# A nanobody against a secreted Streptomyces protein

The starting design is a nanobody that meets its target, a secreted Streptomyces protein or possibly one domain of it, with all three CDR loops and part of its framework. Every structure and outcome here comes from computational prediction, with no laboratory measurement behind it.

Target: MRFVRIHHTTVPALLLAGATLLGGPALAATGPDFQYVGQDDRVHGLTSPKGCVEAEGGGARPVTNGTRGSATLYRDPGCSGRVVGVLRPGDISQVRPYFASVRFPVTG

Starting design: EVQLVESGGGLVQPGGSLRLSCTTSTSLLDILAIGWYRQAPGKQRELVASILSNGKIDYADSMKGRFTISRDNARNTVFLEMNNLTTEDTAVYYCNALLRSGRWIQAYYWGQGTQVTVSS

Structure prediction before any mutation:
């Protein structure tokens, strides 16, 4: 377990290799608007998210909401089950238990 | 690259106390969240306590009242005061920090861990 001594290459390299960049560098922002650390021990990012978005099971670590709207965190996929957290614009918070989906406002 | 150095672990009798330290190679002002996790043999790593950049502190329910997390920004150090220790607190304790760029998580790091052993 401790012989995985460097999460550095996993987090920054995979982040730079594009899990977050798949949504990000296309024109919109200098970085993702919503981030969490998943149960896979990786940082996940969403750029300009709207409606219900599936998450890869974040929790017990910080979640950041850099969007302009509130983010509602659900335990189960499909924005179902128990609400485990609500983050206002600009909020950072811990979420326990883990969450599987996030609902964002539809703007417009 | 950010480095995290834990210290203060060791062998202690039940009912005893320890103070863990985690010193970072960067300013705590550049960190979104920093705190302590632990892993006992055969168990999953679990949150013990953390401090977010907005000052919020979060404790795992089982540590409430016995453990206190604090920080010293001038020394780039986060502390975990552990009191009234029991054998169930025996674990490797890890420091974890999420580096920020504005409100984004830029990267995160684990320390190498420090062993806490509670035994008669």
């Amino acid at each position: 377990m401790r012989f995985v001594r460097i999460h550095h290459t996993t987090v920054p390299a995979l982040l730079l290799a594009g899990a977050t960049l798949l949504g990000g560098p296309a024109l919109a922002a200098t970085g993702p608007d919503f981030q969490y650390v998943g149960q896979d021990d990786r940082v996940h990012g969403l750029t300009s998210p709207k409606g219900c978005v599936e998450a890869e099971g974040g929790g017990a670590r910080p979640v950041t909401n850099g969007t302009r709207g509130s983010a509602t965190l659900y335990r189960d996929p499909g924005c179902s089950g128990r609400v485990v957290g609500v983050l206002r614009p600009g909020d950072i918070s811990q979420v326990r238990p883990y969450f599987a989906s996030v609902r964002f406002p539809v703007t417009g | 690259e950010v480095q995290l150095v834990e210290s203060g672990g060791g062998l202690v009798q039940p009912g005893g106390s320890l103070r863990l330290s985690c010193t970072t190679s960067t300013s705590l002002l550049d960190i979104l969240a920093i705190g302590w996790y632990r892993q006992a043999p055969g168990k999953q790593r679990e949150l013990v306590a953390s401090i977010l950049s907005n000052g919020k502190i979060d404790y795992a329910d089982s540590m409430k009242g016995r453990f206190t997390i604090s920080r010293d920004n001038a020394r780039n150090t986060v502390f975990l005061e552990m009191n009234n220790l029991t054998t169930e607190d025996t674990a490797v304790y890890y420091c974890n920090a999420l580096l920020r760029s504005g409100r984004w998580i830029q990267a995160y790091y684990w320390g190498q861990g420090t062993q806490v052993t509670v035994s008669s």

Residues are numbered sequentially along each chain, not by an antibody scheme. The binder's CDR1 rests on target P62 and I92, and CDR2 follows the target from I92 to R96. CDR3 spreads over target H8, P32, Q35, D41, V43 and P62, while the binder's framework Y37 meets target A60 and R61. Each trial mutates the binder and is compared with the best design so far.

## CDR3 and its neighbours

Trial 1, S50->H + I105->M + Y108->L, is inferior by the score. Beforehand, S50 in CDR2 hydrogen-bonds to target Q94. In CDR3, I105 lies against target Q35 and V43, and Y108 hydrogen-bonds to the backbone of target D41. The variant cannot be placed reliably, and no single mutation can be blamed.

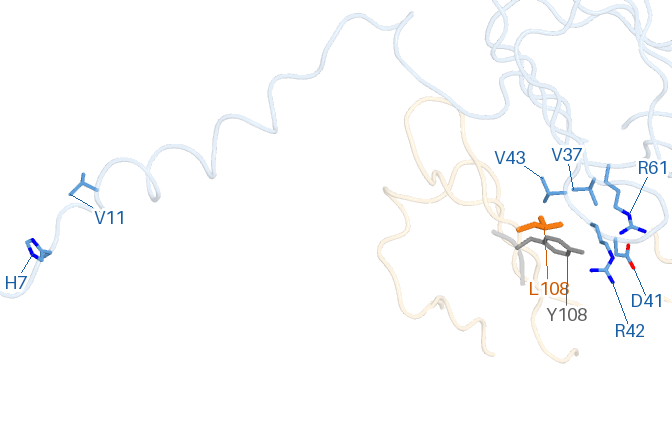
Y108->L near target D41, V43 and R61, with the old side chain gray, the new one orange and target residues blue. These views use one predicted model apiece and draw its polar contacts as dashes; a bond that most other predictions lack is treated as absent in the text.

Trial 2, Y108->S, brings a predicted gain and is carried forward. Serine gives up the tyrosine's hydrogen bond and its packing against target D41 and V43, only grazing D41 and R61. The binder resettles: its L98 reaches target V37, its W110 meets target D41, and its D61 forms a salt bridge with target R96. Removing the ring may leave room for a better overall fit.

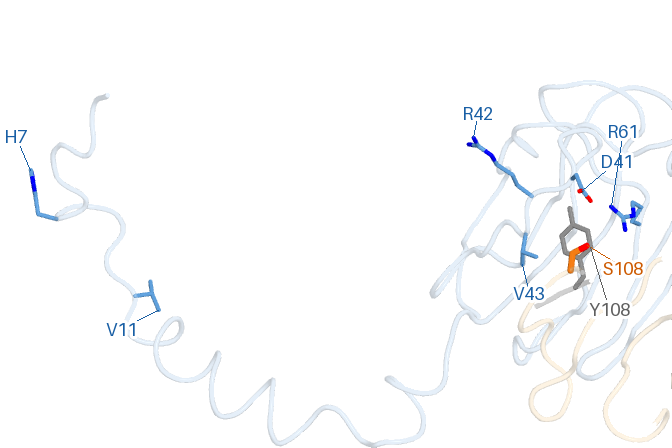
Y108->S beside target D41, R42, V43 and R61.

Trial 3, I105->E, is far inferior by the score. The isoleucine nestles among target Q35, V37 and V43, with its backbone hydrogen-bonded to Q35. With glutamate, no dependable placement emerges, probably because a charge is costly to bury beside two valines.

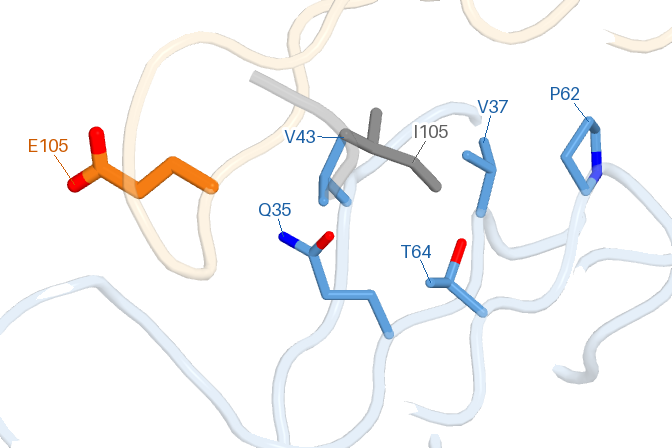
I105->E overlaid on the earlier design's pose, among target Q35, V37, V43 and T64.

In trial 4, L98->Y gives a predicted loss. Both side chains contact target V37 and P62 from CDR3, but their surroundings differ. Binder L47 gains target A60 and I105 gains target P62, while binder A33 leaves P62 and N96 loses a hydrogen bond to target R61. The larger ring may crowd its neighbours.

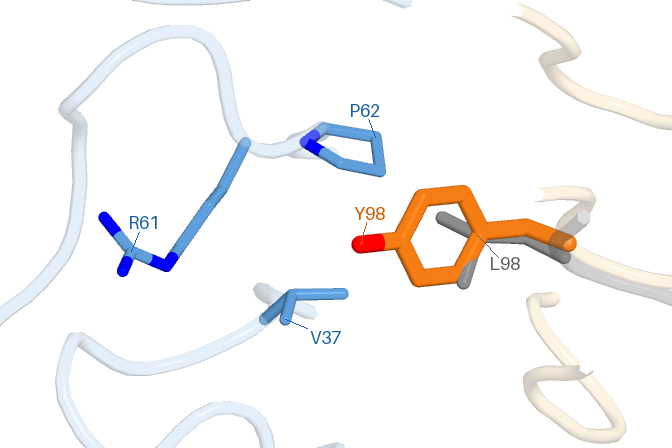
L98->Y with target V37, R61 and P62.

## The surface around target I92 and R96

Trial 5, S53->F + Y59->I + R103->I, is superior by the score, and all three mutations stay. In CDR2, F53 leans on target I92, which serine only brushed, while I59 lacks the tyrosine's backbone hydrogen bond to target R96. In CDR3, I103 fits against target T64 and I92, where arginine merely skimmed T64. As the binder adjusts, its W104 gains target F34, its L32 leaves target I92, and its D61 loses the salt bridge. Better nonpolar coverage of target I92 could explain the gain, though no mutation is tested alone.

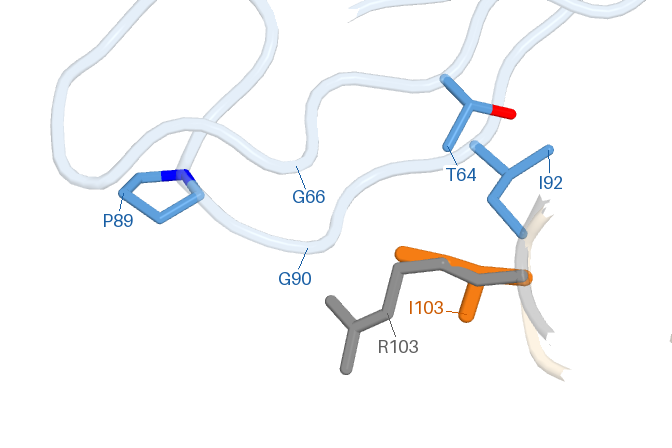
R103->I near target T64, G90 and I92.

Trial 6, D58->Y, produces a large predicted loss. This CDR2 aspartate touches target Q94 and forms a salt bridge with target R96. Tyrosine lies against R96 and hydrogen-bonds to it in an altered pose, but these contacts apparently cannot replace the pairing of opposite charges.

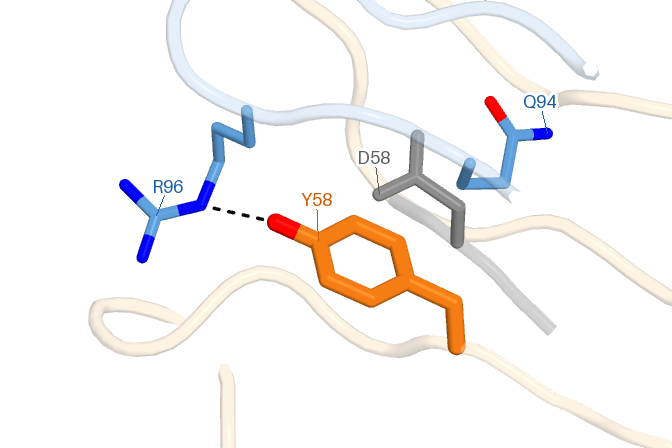
D58->Y facing target Q94 and R96.

Trial 7, D58->S, is also far inferior by the score. Serine offers target R96 a hydrogen bond in place of the salt bridge, the binder moves, and its I105 stops resting against target Q35. Since a small neutral residue suffers as well as a large one, the missing charge is the likelier cause.

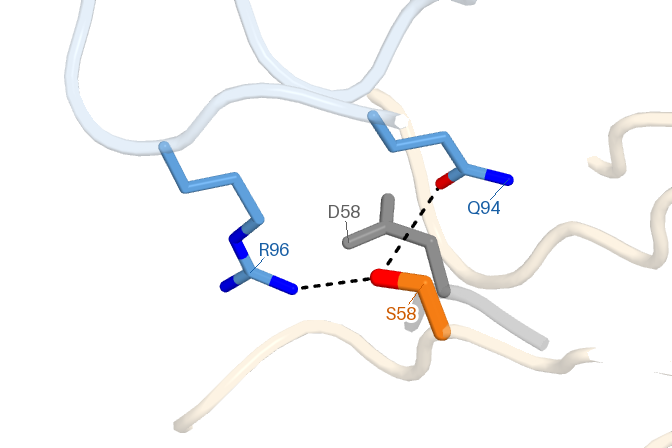
D58->S next to target Q94 and R96.

## CDR3 and CDR1 along the target's strands

With W104->P, trial 8 shows a large predicted loss. The CDR3 tryptophan covers target P32 through Q35, along with T64 and G66, whereas the proline variant finds no convincing position. Proline restricts the backbone and removes its amide hydrogen, which may distort the loop right beside binder I105.

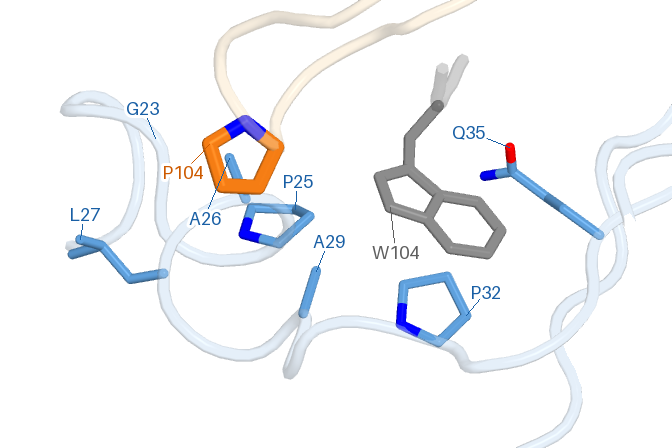
W104->P superimposed on the earlier design's pose, near target A29, P32 and Q35.

Trial 9, L98->P, is far inferior by the score. Proline still touches target P62, as leucine does, but the binder is displaced: its L32 regains target I92 and its I105 loses packing against target Q35. The damage plausibly comes through a change in the shape of CDR3.

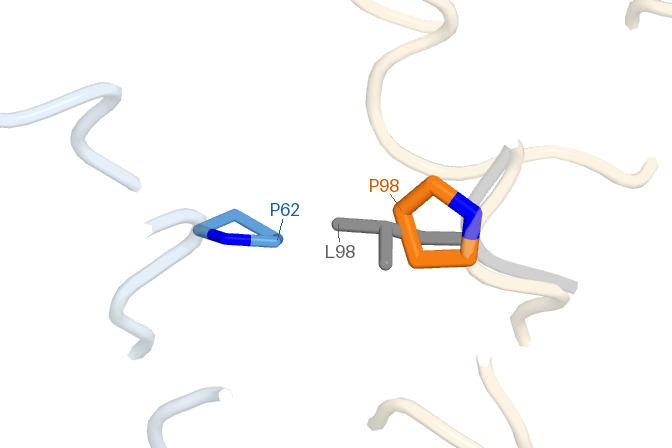
L98->P at target P62, with the old binder laid onto the new pose.

Trial 10, S108->Q, yields a predicted loss. Serine has no lasting contact here. Glutamine adds a hydrogen bond to the backbone of target D41, and binder D61 recovers its salt bridge to target R96 as the pose changes. Tyrosine made the same kind of bond to D41 and also trailed serine, suggesting that small size matters more here than an extra bond.

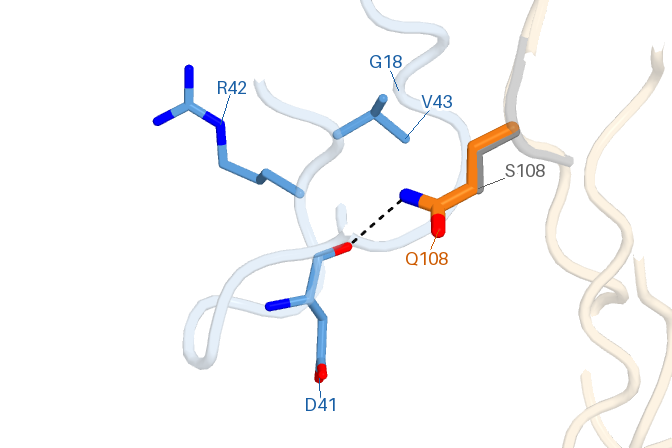
S108->Q near target D41, R42 and V43, with the old binder aligned to the new pose.

In trial 11, L32->I causes a large predicted loss. This CDR1 position trades target P62 for target I92, and binder D61 again pairs with target R96. The contacts do not account for so steep a drop, though branching closer to the backbone might strain the loop.

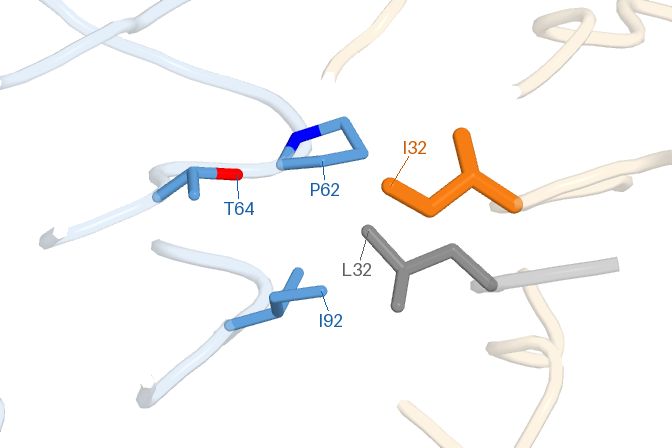
L32->I among target P62, T64 and I92.

Trial 12, W104->L, is superior by the score and joins the best design so far. Leucine keeps only target D33 and Q35 from the tryptophan's broad footprint. The binder slides so that its L32 meets target I92, Y37 meets target D41 and L52 meets target S93, although I103 loses packing against target T64. A smaller side chain may ease the fit elsewhere while preserving the backbone freedom that proline removes.

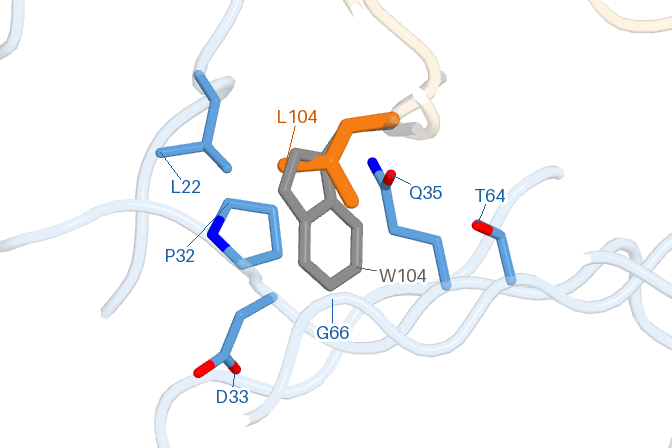
W104->L near target P32, D33, Q35 and T64, with the old binder placed on the new pose.

## Contacts at target R96 and P62

Trial 13, D58->N, is far inferior by the score. Aspartate touches target A60 and Q94 and pairs with target R96. Asparagine has nearly the same shape without the charge, and the binder docks differently, with N58 hydrogen-bonded to target R42 and the backbone of target D41. This strengthens the inference that the salt bridge helps set the binder's orientation.

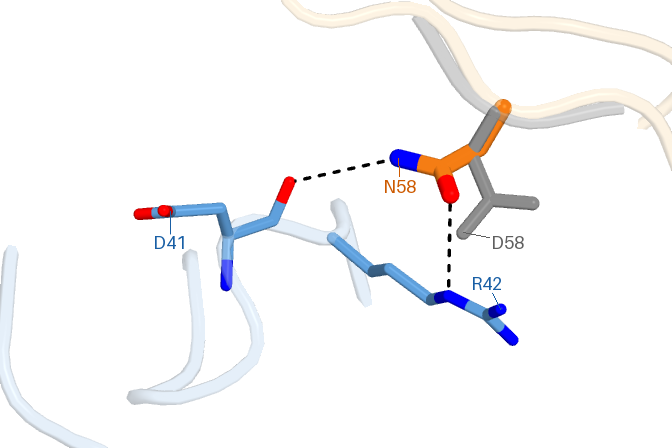
D58->N by target D41 and R42, with the old binder laid onto the new pose.

Trial 14, A33->F, gives a predicted gain and is retained. The CDR1 alanine scarcely reaches target P62, while phenylalanine sits against it. With a shift in position, binder I105 gains target T64, as L52 leaves target S93 and D58 leaves target Q94. Aromatic rings pair well with proline rings, which may explain the improvement.

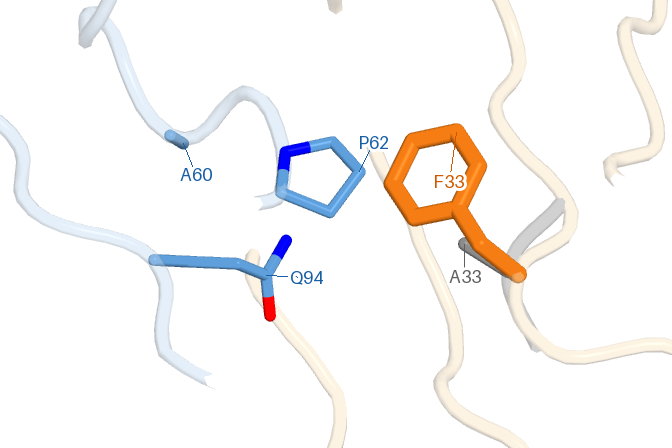
A33->F beside target A60, P62 and Q94.

Trial 15, F33->M, is inferior by the score. Methionine still contacts target P62, and binder L98 and D58 pick up target P62 and Q94, respectively. However, binder L47 leaves target A60, and the backbones of I59 and I103 lose hydrogen bonds to target R96 and T64. A flexible chain seems to position the binder less well than a rigid ring.

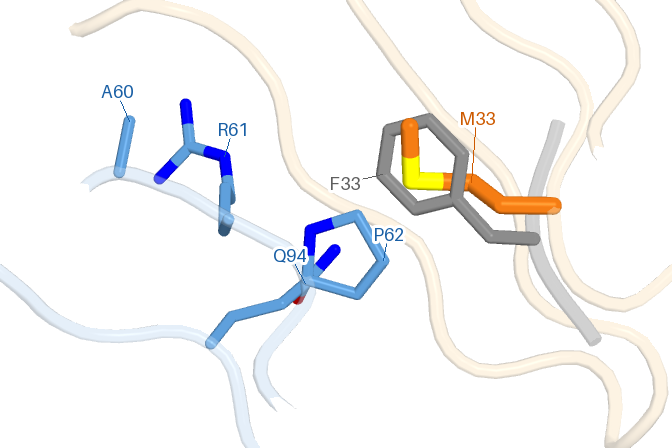
F33->M with target A60, R61 and P62.

## CDR3 at the target's N-terminus and V43

Trial 16, Y109->W, leaves the score essentially unchanged, so tyrosine stays. It touches target F3, whereas tryptophan has no consistent partner. That contact appears to contribute little.

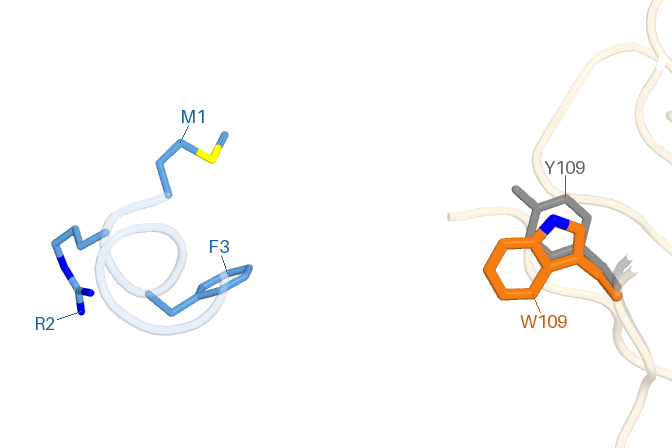
Y109->W near target M1, R2 and F3.

Trial 17, I105->N, results in a large predicted loss. Isoleucine rests among target Q35, V43 and T64 and keeps its backbone bond to Q35. The asparagine variant adopts another binding mode, with backbone hydrogen bonds to target R42 and V43. As with glutamate, a polar side chain seems unable to hold the original site.

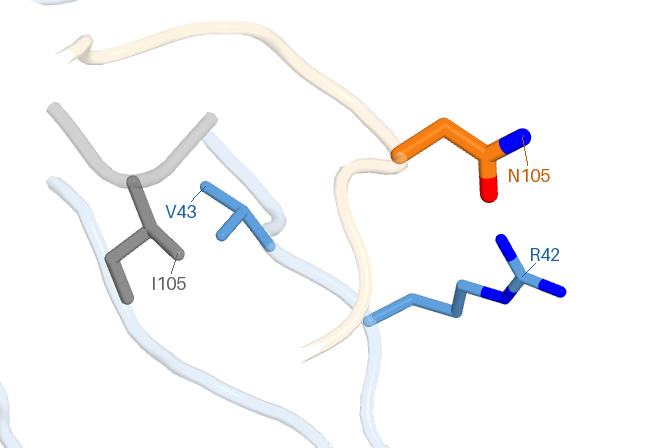
I105->N at target R42 and V43, with the old binder aligned to the new pose.

Trial 18, S50->N + I103->L + I105->S, is far inferior by the score. N50 preserves the hydrogen bond to target Q94, but the binder reorients. Position 103 loses target T64, G90 and I92 and only grazes target V43, while S105 bonds through its backbone to target R42 and V43. The resemblance to trial 17 points toward position 105, although the other mutations may contribute.

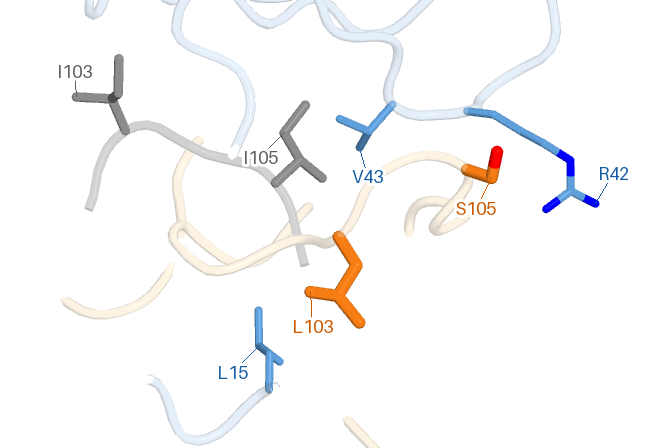
I103->L + I105->S near target L15, R42 and V43, with the old binder placed on the new pose.

## What the target wants

The best design overall comes from trial 14 and carries A33->F + S53->F + Y59->I + R103->I + W104->L + Y108->S. It is far superior to the start by the score, and its interface is predicted with confidence.

Final design: EVQLVESGGGLVQPGGSLRLSCTTSTSLLDILFIGWYRQAPGKQRELVASILFNGKIDIADSMKGRFTISRDNARNTVFLEMNNLTTEDTAVYYCNALLRSGILIQASYWGQGTQVTVSS

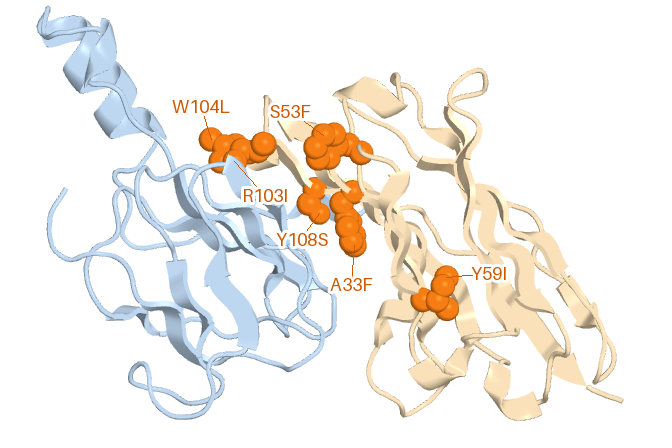
The whole final complex, with the target pale blue, the binder pale orange and side chains that differ from the start as orange spheres.

The predictions favor two anchors on the binder: a negative charge at position 58 facing target R96, and isoleucine at 105 against target Q35, V43 and T64. They also favor an aromatic ring at binder 33 over target P62. Nonpolar cover for target I92 comes from binder L32, L52, F53 and I103, though the last two are supported only as part of a combined change.

Elsewhere on the binder, the predictions prefer moderate or small side chains: leucine at 104 beside target D33 and Q35, leucine at 98, and serine at 108. Position 109 accepts either tyrosine or tryptophan. They argue against neutral residues at 58, polar or charged ones at 105, proline at 98 or 104, isoleucine at 32, tyrosine at 98, and longer side chains at 108. Against this target, an added contact is not enough for a predicted gain; how the whole binder settles appears to matter more.